# Mutating an antibody against a copper chaperone

The target is a copper chaperone from Oxalobacteraceae, possibly a single domain of it. The binding site spans several strands and their adjoining loops, mixing hydrophobic and charged side chains.

Target sequence: MQTAVLNIEGMEDVACADKITELLRGIPGVSDAQVSLRDSIASVLLDASRVTPPMLARQLSAAGYPAAAREAAGGCCGGCCGG

Starting antibody Fv: VH: DVQLQESGPSLVKPSQTLSLTCSVTGDSKSFILWSWIRKFPGNRLEYMGFVLNDGGTNYNPSLKSRISITRDTSKNQYYLDLNSVTTEDTATYYCANGELEYWGQGTLVTVSA VL: DIVLTQSPATLSVTPGNSVSLSCRASQSISKFLHWYQQKSHESPRLLIKYASQLLSGIPSRFSGSGSGTDFTLSINSVETEDFGMYFCQQGYSDPWTFGGGTKLEIK

Structure prediction before any mutation:
């Protein structure tokens, strides 16, 4: 499992954040997505053999939410690992 | 709103580890990513890296072997450790949220013998 | 790393006049370009995100434009409180980088 961070243009309100969350969670290979309106980002837990951070950014962009992908290493312990 | 404040030593000797704390107060639950940035003399800004609430990190490659960013979720604090400092690490250090909208006041750290 | 080149380095202006500040990226960064103001002894203040989106509370005399590699911050009718440093920052590719800044000063 790998964590991707996506900076997202056009996430203007809670409704947009909810739509983005649903879109990301529906993509094959995505285990979880946490979206922050205030940081304009999504943190996505993914299976790298099925989907990559650039592929997620392209799908968000195609849905009208231009996005740029970043990677994170480590993390996913305690509550998130147990959840 | 959220408030950020850096704390730590203002003077560090060469070869030592610079350790800073960012304390976050207010409505921090809306944010998931916390950044460190520094400003050198001469107005050059450098993005150092970030930590996610779950502990995931990303570091500027120029600092990768020397930098560590961590978080204590129970205290709403996150920490910067920069190892093996030189005088070139003299800068004002800031913490900020993921969008870089909310910044701490900054703390000047001088590296000098 | 993506290099952001800001010009001019210093811009002297009489209050009431309008100015434009340039930021050029070494490769396309789409609209992932953000503008900050920093006055002496203060932290950077985000003015504009995603090239053209003005943050709440920022005066409407500030505006941004551009996409790809060429970006502009415009200040219509500069006021005395506007003097200080202006930085652009790209949020497209890691590591995030800042421009070298433009100093806006009174003529």

HC and LC mark the antibody's heavy and light chains, each numbered sequentially. All structures here are computer models, and the binding outcomes are predicted from them rather than measured. Each mutant is made from and compared with the incumbent, the best design so far.

## 1. HC Glu99Phe

The predicted effect of HC Glu99Phe is strongly negative. In CDR-H3, the glutamate rests against target Asp39 and hydrogen-bonds to Ser40. The mutant cannot be placed reliably, but a bulky ring unable to make that bond plausibly suits this polar spot poorly.

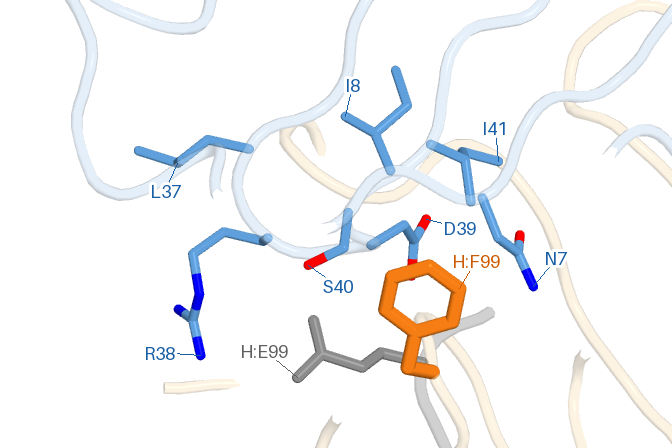
HC Glu99Phe overlaid on the incumbent's pose near target Asp39 and Ser40, with the old side chain gray, the new orange and target residues blue. Only one of the repeated predictions is pictured each time, with dashes for its possible hydrogen bonds; a bond that most other predictions lack is treated as absent in the text.

## 2. LC Asp94Leu

LC Asp94Leu greatly reduces predicted binding. The CDR-L3 aspartate forms a salt bridge with target Arg70. Leucine offers no countercharge, which may explain why no dependable binding geometry emerges.

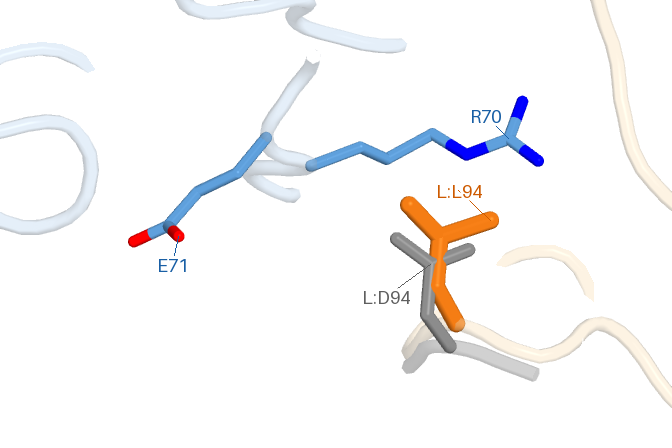
LC Asp94Leu overlaid on the incumbent's pose beside target Arg70 and Glu71.

## 3. HC Asn53Tyr

With HC Asn53Tyr, the modelled interface improves. The CDR-H2 asparagine has no lasting contact, whereas tyrosine lies against target Gln34, probably thanks to its longer reach. Elsewhere, LC Gln53 gains a hydrogen bond to target Glu9. This mutant becomes the incumbent.

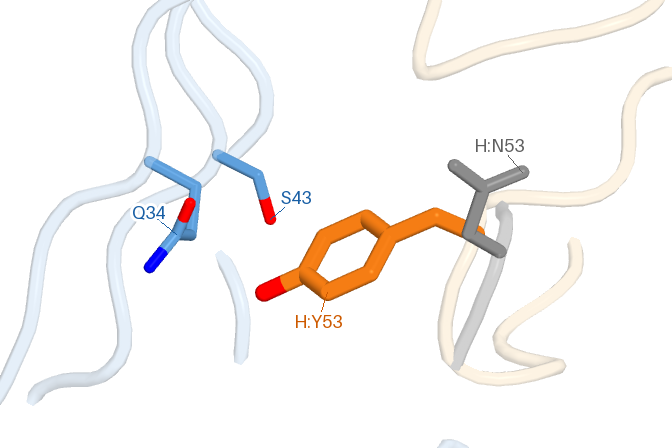
HC Asn53Tyr with target Gln34 and Ser43.

## 4. HC Leu33Glu

HC Leu33Glu has a negative predicted effect. This CDR-H1 position keeps its backbone bond to target Asp39 and its contact with Ile41, and adds a salt bridge to Arg70. HC Asp1 also pairs with target Arg38. These gains do not explain the result; perhaps burying a charge costs more than they repay.

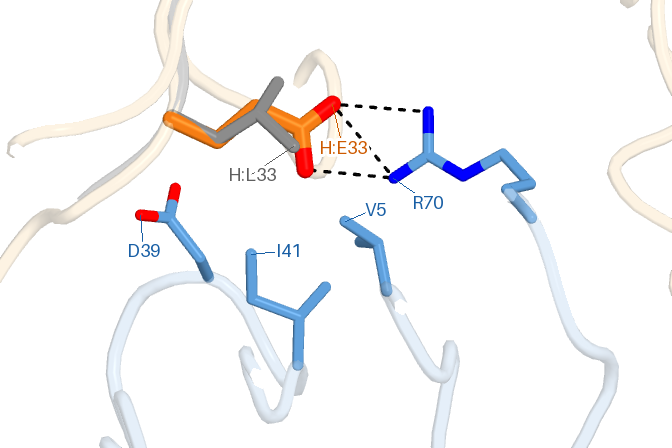
HC Leu33Glu among target Val5, Asp39, Ile41 and Arg70.

## 5. HC Gly98Arg + LC Tyr92Phe

The modelled interface deteriorates sharply with HC Gly98Arg + LC Tyr92Phe. The glycine backbone hydrogen-bonds to target Asp39, while the tyrosine only grazes Ala68 and Ala69. The mutant's placement is uncertain. Arginine may crowd a close backbone approach, but neither mutation is tested alone.

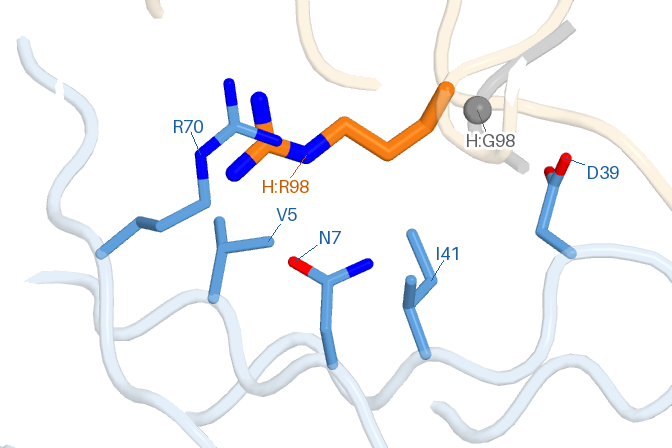
HC Gly98Arg overlaid on the incumbent's pose near target Asn7, Asp39 and Ile41.

## 6. LC Asp94Asn

For LC Asp94Asn, the predicted effect is strongly negative, and no reliable complex emerges. Asparagine retains aspartate's size and polarity but cannot form the salt bridge to target Arg70. Together with the leucine result, this suggests that the charge itself matters.

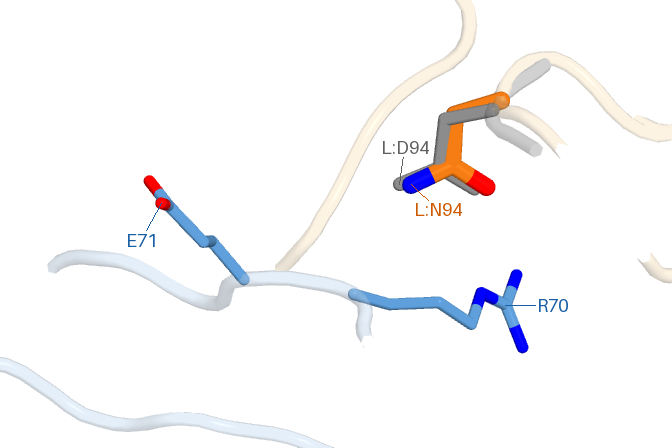
LC Asp94Asn overlaid on the incumbent's pose beside target Arg70 and Glu71.

## 7. HC Asn97Asp

Predicted binding is much reduced by HC Asn97Asp. The CDR-H3 asparagine hydrogen-bonds to target Asp39. The mutant has no trustworthy pose, possibly because a hydrogen-bond donor gives way to a repelling negative charge.

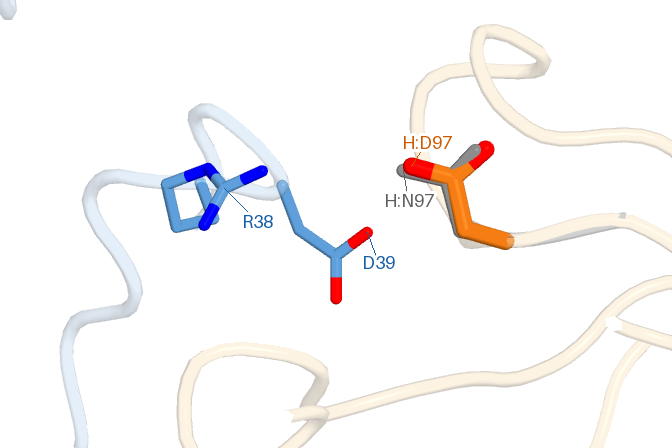
HC Asn97Asp overlaid on the incumbent's pose near target Arg38 and Asp39.

## 8. LC Gln53Lys

LC Gln53Lys improves predicted binding. In CDR-L2, glutamine's hydrogen bond to target Glu9 is replaced by packing against Glu9 and salt bridges to Glu9 and Glu12. A positive charge appears to complement this acidic loop. The mutation joins HC Asn53Tyr in the incumbent.

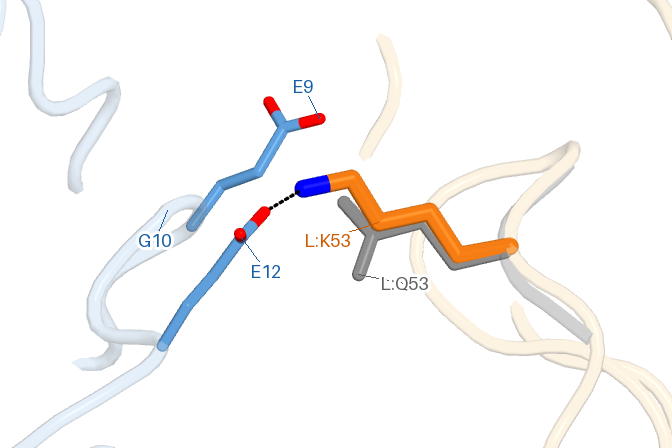
LC Gln53Lys with target Glu9, Gly10 and Glu12.

## 9. HC Thr57Arg

HC Thr57Arg leaves predicted binding essentially unchanged. Either residue bonds to target Ala73 backbone to backbone, so this CDR-H2 side chain probably matters little. LC Lys53 loses its salt bridge to target Glu9, and the incumbent stays.

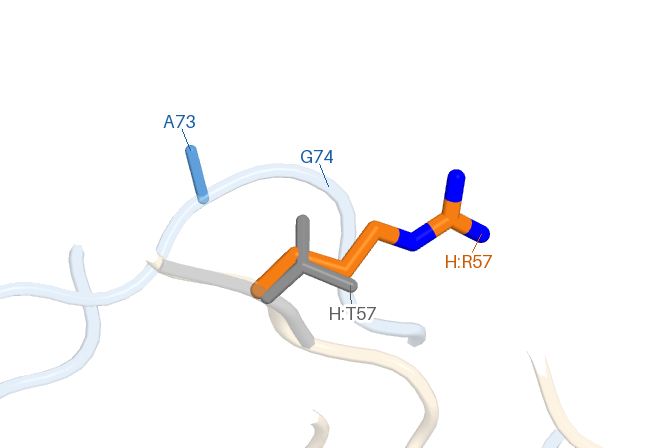
HC Thr57Arg beside target Ala73 and Gly74.

## 10. HC Gly55Asn

With HC Gly55Asn, the modelled interface deteriorates. Both residues merely brush target Ala73, Gly74 and Gly75, so the contacts offer no explanation. CDR-H2 may need a backbone shape that glycine adopts more easily.

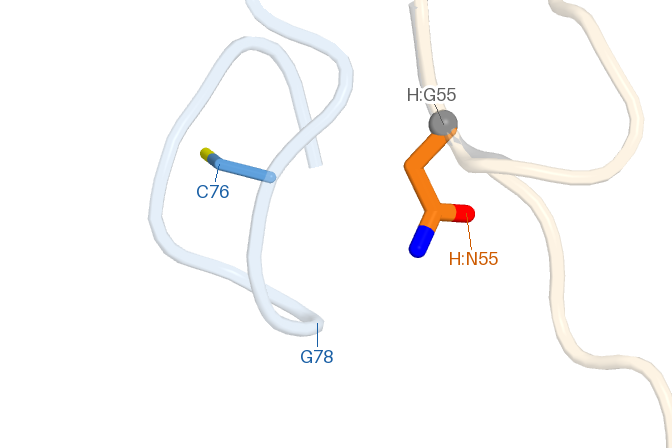
HC Gly55Asn near target Cys76 and Gly78.

## 11. HC Glu99Asn + LC Lys31Arg

The predicted effect of HC Glu99Asn + LC Lys31Arg is positive. Asparagine preserves the contact with target Asp39 and the hydrogen bond to Ser40, adding packing against Ser40 and a bond to the Arg38 backbone. It may also relieve repulsion from Asp39. In CDR-L1, arginine forms a salt bridge with target Glu9, which lysine hardly reached.

Elsewhere, LC Lys53 gives up target Glu9, HC Asp1 pairs with target Arg38, and HC Ile32 reaches target Gln34. Packing against target Asn7 passes from LC Trp96 to LC Phe32. Both mutations enter the incumbent, though their contributions cannot be separated.

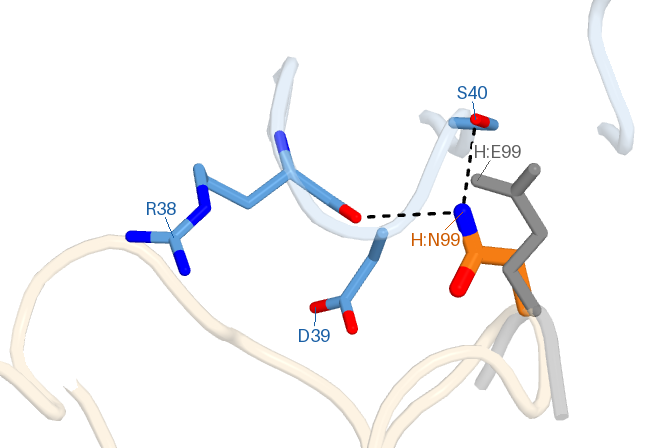
HC Glu99Asn with target Arg38, Asp39 and Ser40.

## 12. HC Asp27Tyr + LC Arg31Lys

HC Asp27Tyr + LC Arg31Lys sharply reduces predicted binding, leaving no credible pose. The aspartate only skims target Arg38, whereas the arginine pairs with Glu9. Losing that pairing may hurt, but earlier incumbents dock with lysine here, so the tyrosine may share responsibility.

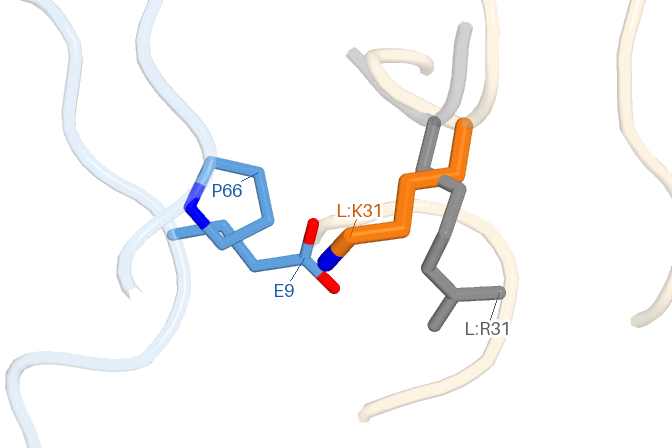
LC Arg31Lys overlaid on the incumbent's pose near target Glu9 and Pro66.

## 13. HC Asp54Glu + LC Tyr92Gln

Predicted binding is about the same with HC Asp54Glu + LC Tyr92Gln. HC position 54 loses its backbone bond to target Cys76, while LC position 92 stays peripheral. HC Leu33 gains contact with target Val5, perhaps offsetting lost packing of HC Tyr53 against target Gln34 and LC Tyr50 against target Asn7. Neither mutation is kept.

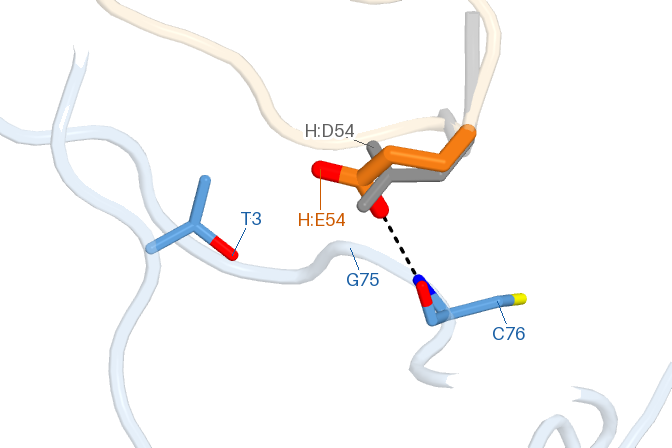
HC Asp54Glu near target Thr3, Gly75 and Cys76.

## 14. HC Phe50Gln + HC Tyr102Asp

HC Phe50Gln + HC Tyr102Asp has a strongly negative predicted effect. The phenylalanine covers target Val5, Arg70 and Ala72, and the tyrosine both lies against and hydrogen-bonds to target Arg38. The mutant cannot be positioned with confidence; losing either ring, or both, could be the cause.

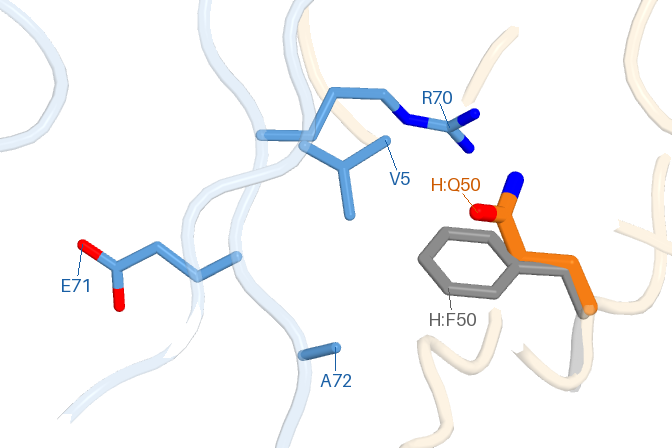
HC Phe50Gln overlaid on the incumbent's pose near target Val5, Arg70 and Ala72.

## 15. HC Phe31Tyr + HC Ile32Thr

The modelled interface deteriorates with HC Phe31Tyr + HC Ile32Thr. Tyrosine keeps the ring's contacts with target Arg38 and Asp39 and adds a hydrogen bond to Arg38. Threonine retains the backbone bond to Asp39 but loses isoleucine's packing against target Gln34, Ser36 and Ile41. That loss is the likelier cause, although no mutant isolates it.

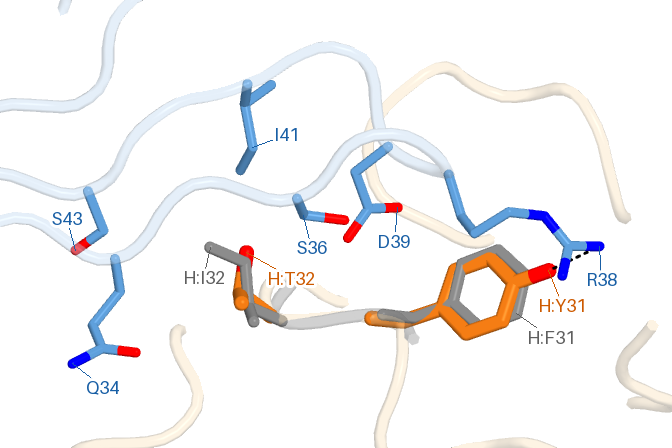
HC Phe31Tyr + HC Ile32Thr with target Gln34, Ser36, Arg38, Asp39 and Ile41.

## 16. HC Asp27Gln + HC Asp54Met

The predicted effect of HC Asp27Gln + HC Asp54Met is roughly neutral. Glutamine, like aspartate, scarcely meets target Arg38. Methionine loses the backbone bond to target Cys76, and HC Tyr53 slips off target Gln34, suggesting that neither contact is essential. The incumbent stands.

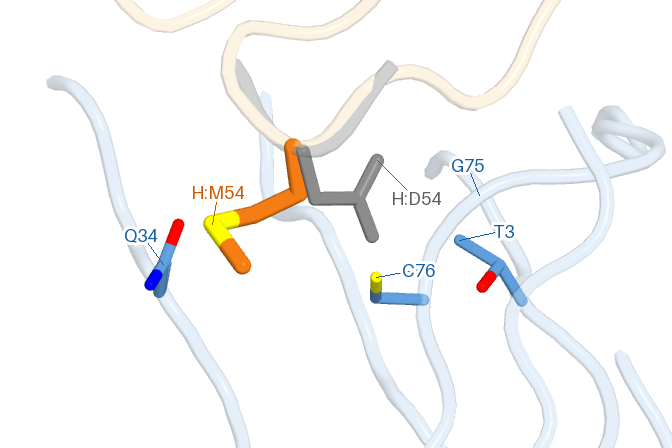
HC Asp54Met near target Thr3, Gln34, Gly75 and Cys76.

## What this target wants from a binder

The best design is mutant 11, carrying HC Asn53Tyr + HC Glu99Asn + LC Lys31Arg + LC Gln53Lys. Its interface is modelled confidently, and its predicted binding is greatly improved over the start.

Final sequences: VH: DVQLQESGPSLVKPSQTLSLTCSVTGDSKSFILWSWIRKFPGNRLEYMGFVLYDGGTNYNPSLKSRISITRDTSKNQYYLDLNSVTTEDTATYYCANGNLEYWGQGTLVTVSA VL: DIVLTQSPATLSVTPGNSVSLSCRASQSISRFLHWYQQKSHESPRLLIKYASKLLSGIPSRFSGSGSGTDFTLSINSVETEDFGMYFCQQGYSDPWTFGGGTKLEIK

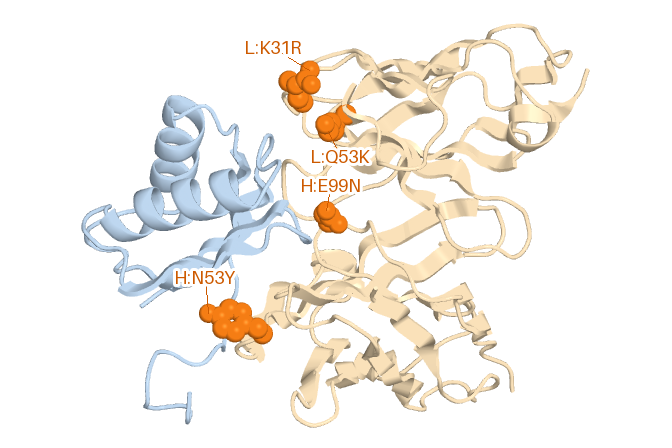
The final complex, with the target pale blue, the antibody pale orange and the mutated side chains as orange spheres.

The predictions favor matched charges: aspartate at LC 94 for target Arg70, and basic residues at LC 31 and 53 for target Glu9 and Glu12. Around target Asp39 and Ser40, they favor compact, neutral hydrogen-bonding residues, namely HC Asn97, Gly98 and Asn99.

They also favor hydrophobic HC Ile32 and Leu33 against target Ile41, and aromatic rings at HC 50, 53 and 102 against target Val5, Gln34 and Arg38, respectively. Some of this evidence comes only from paired mutations.

HC 54 and 57 appear tolerant of the substitutions tried. The models argue against neutralizing LC Asp94, adding bulk or negative charge beside target Asp39, making the hydrophobic contacts polar, or exchanging HC Gly55 for asparagine.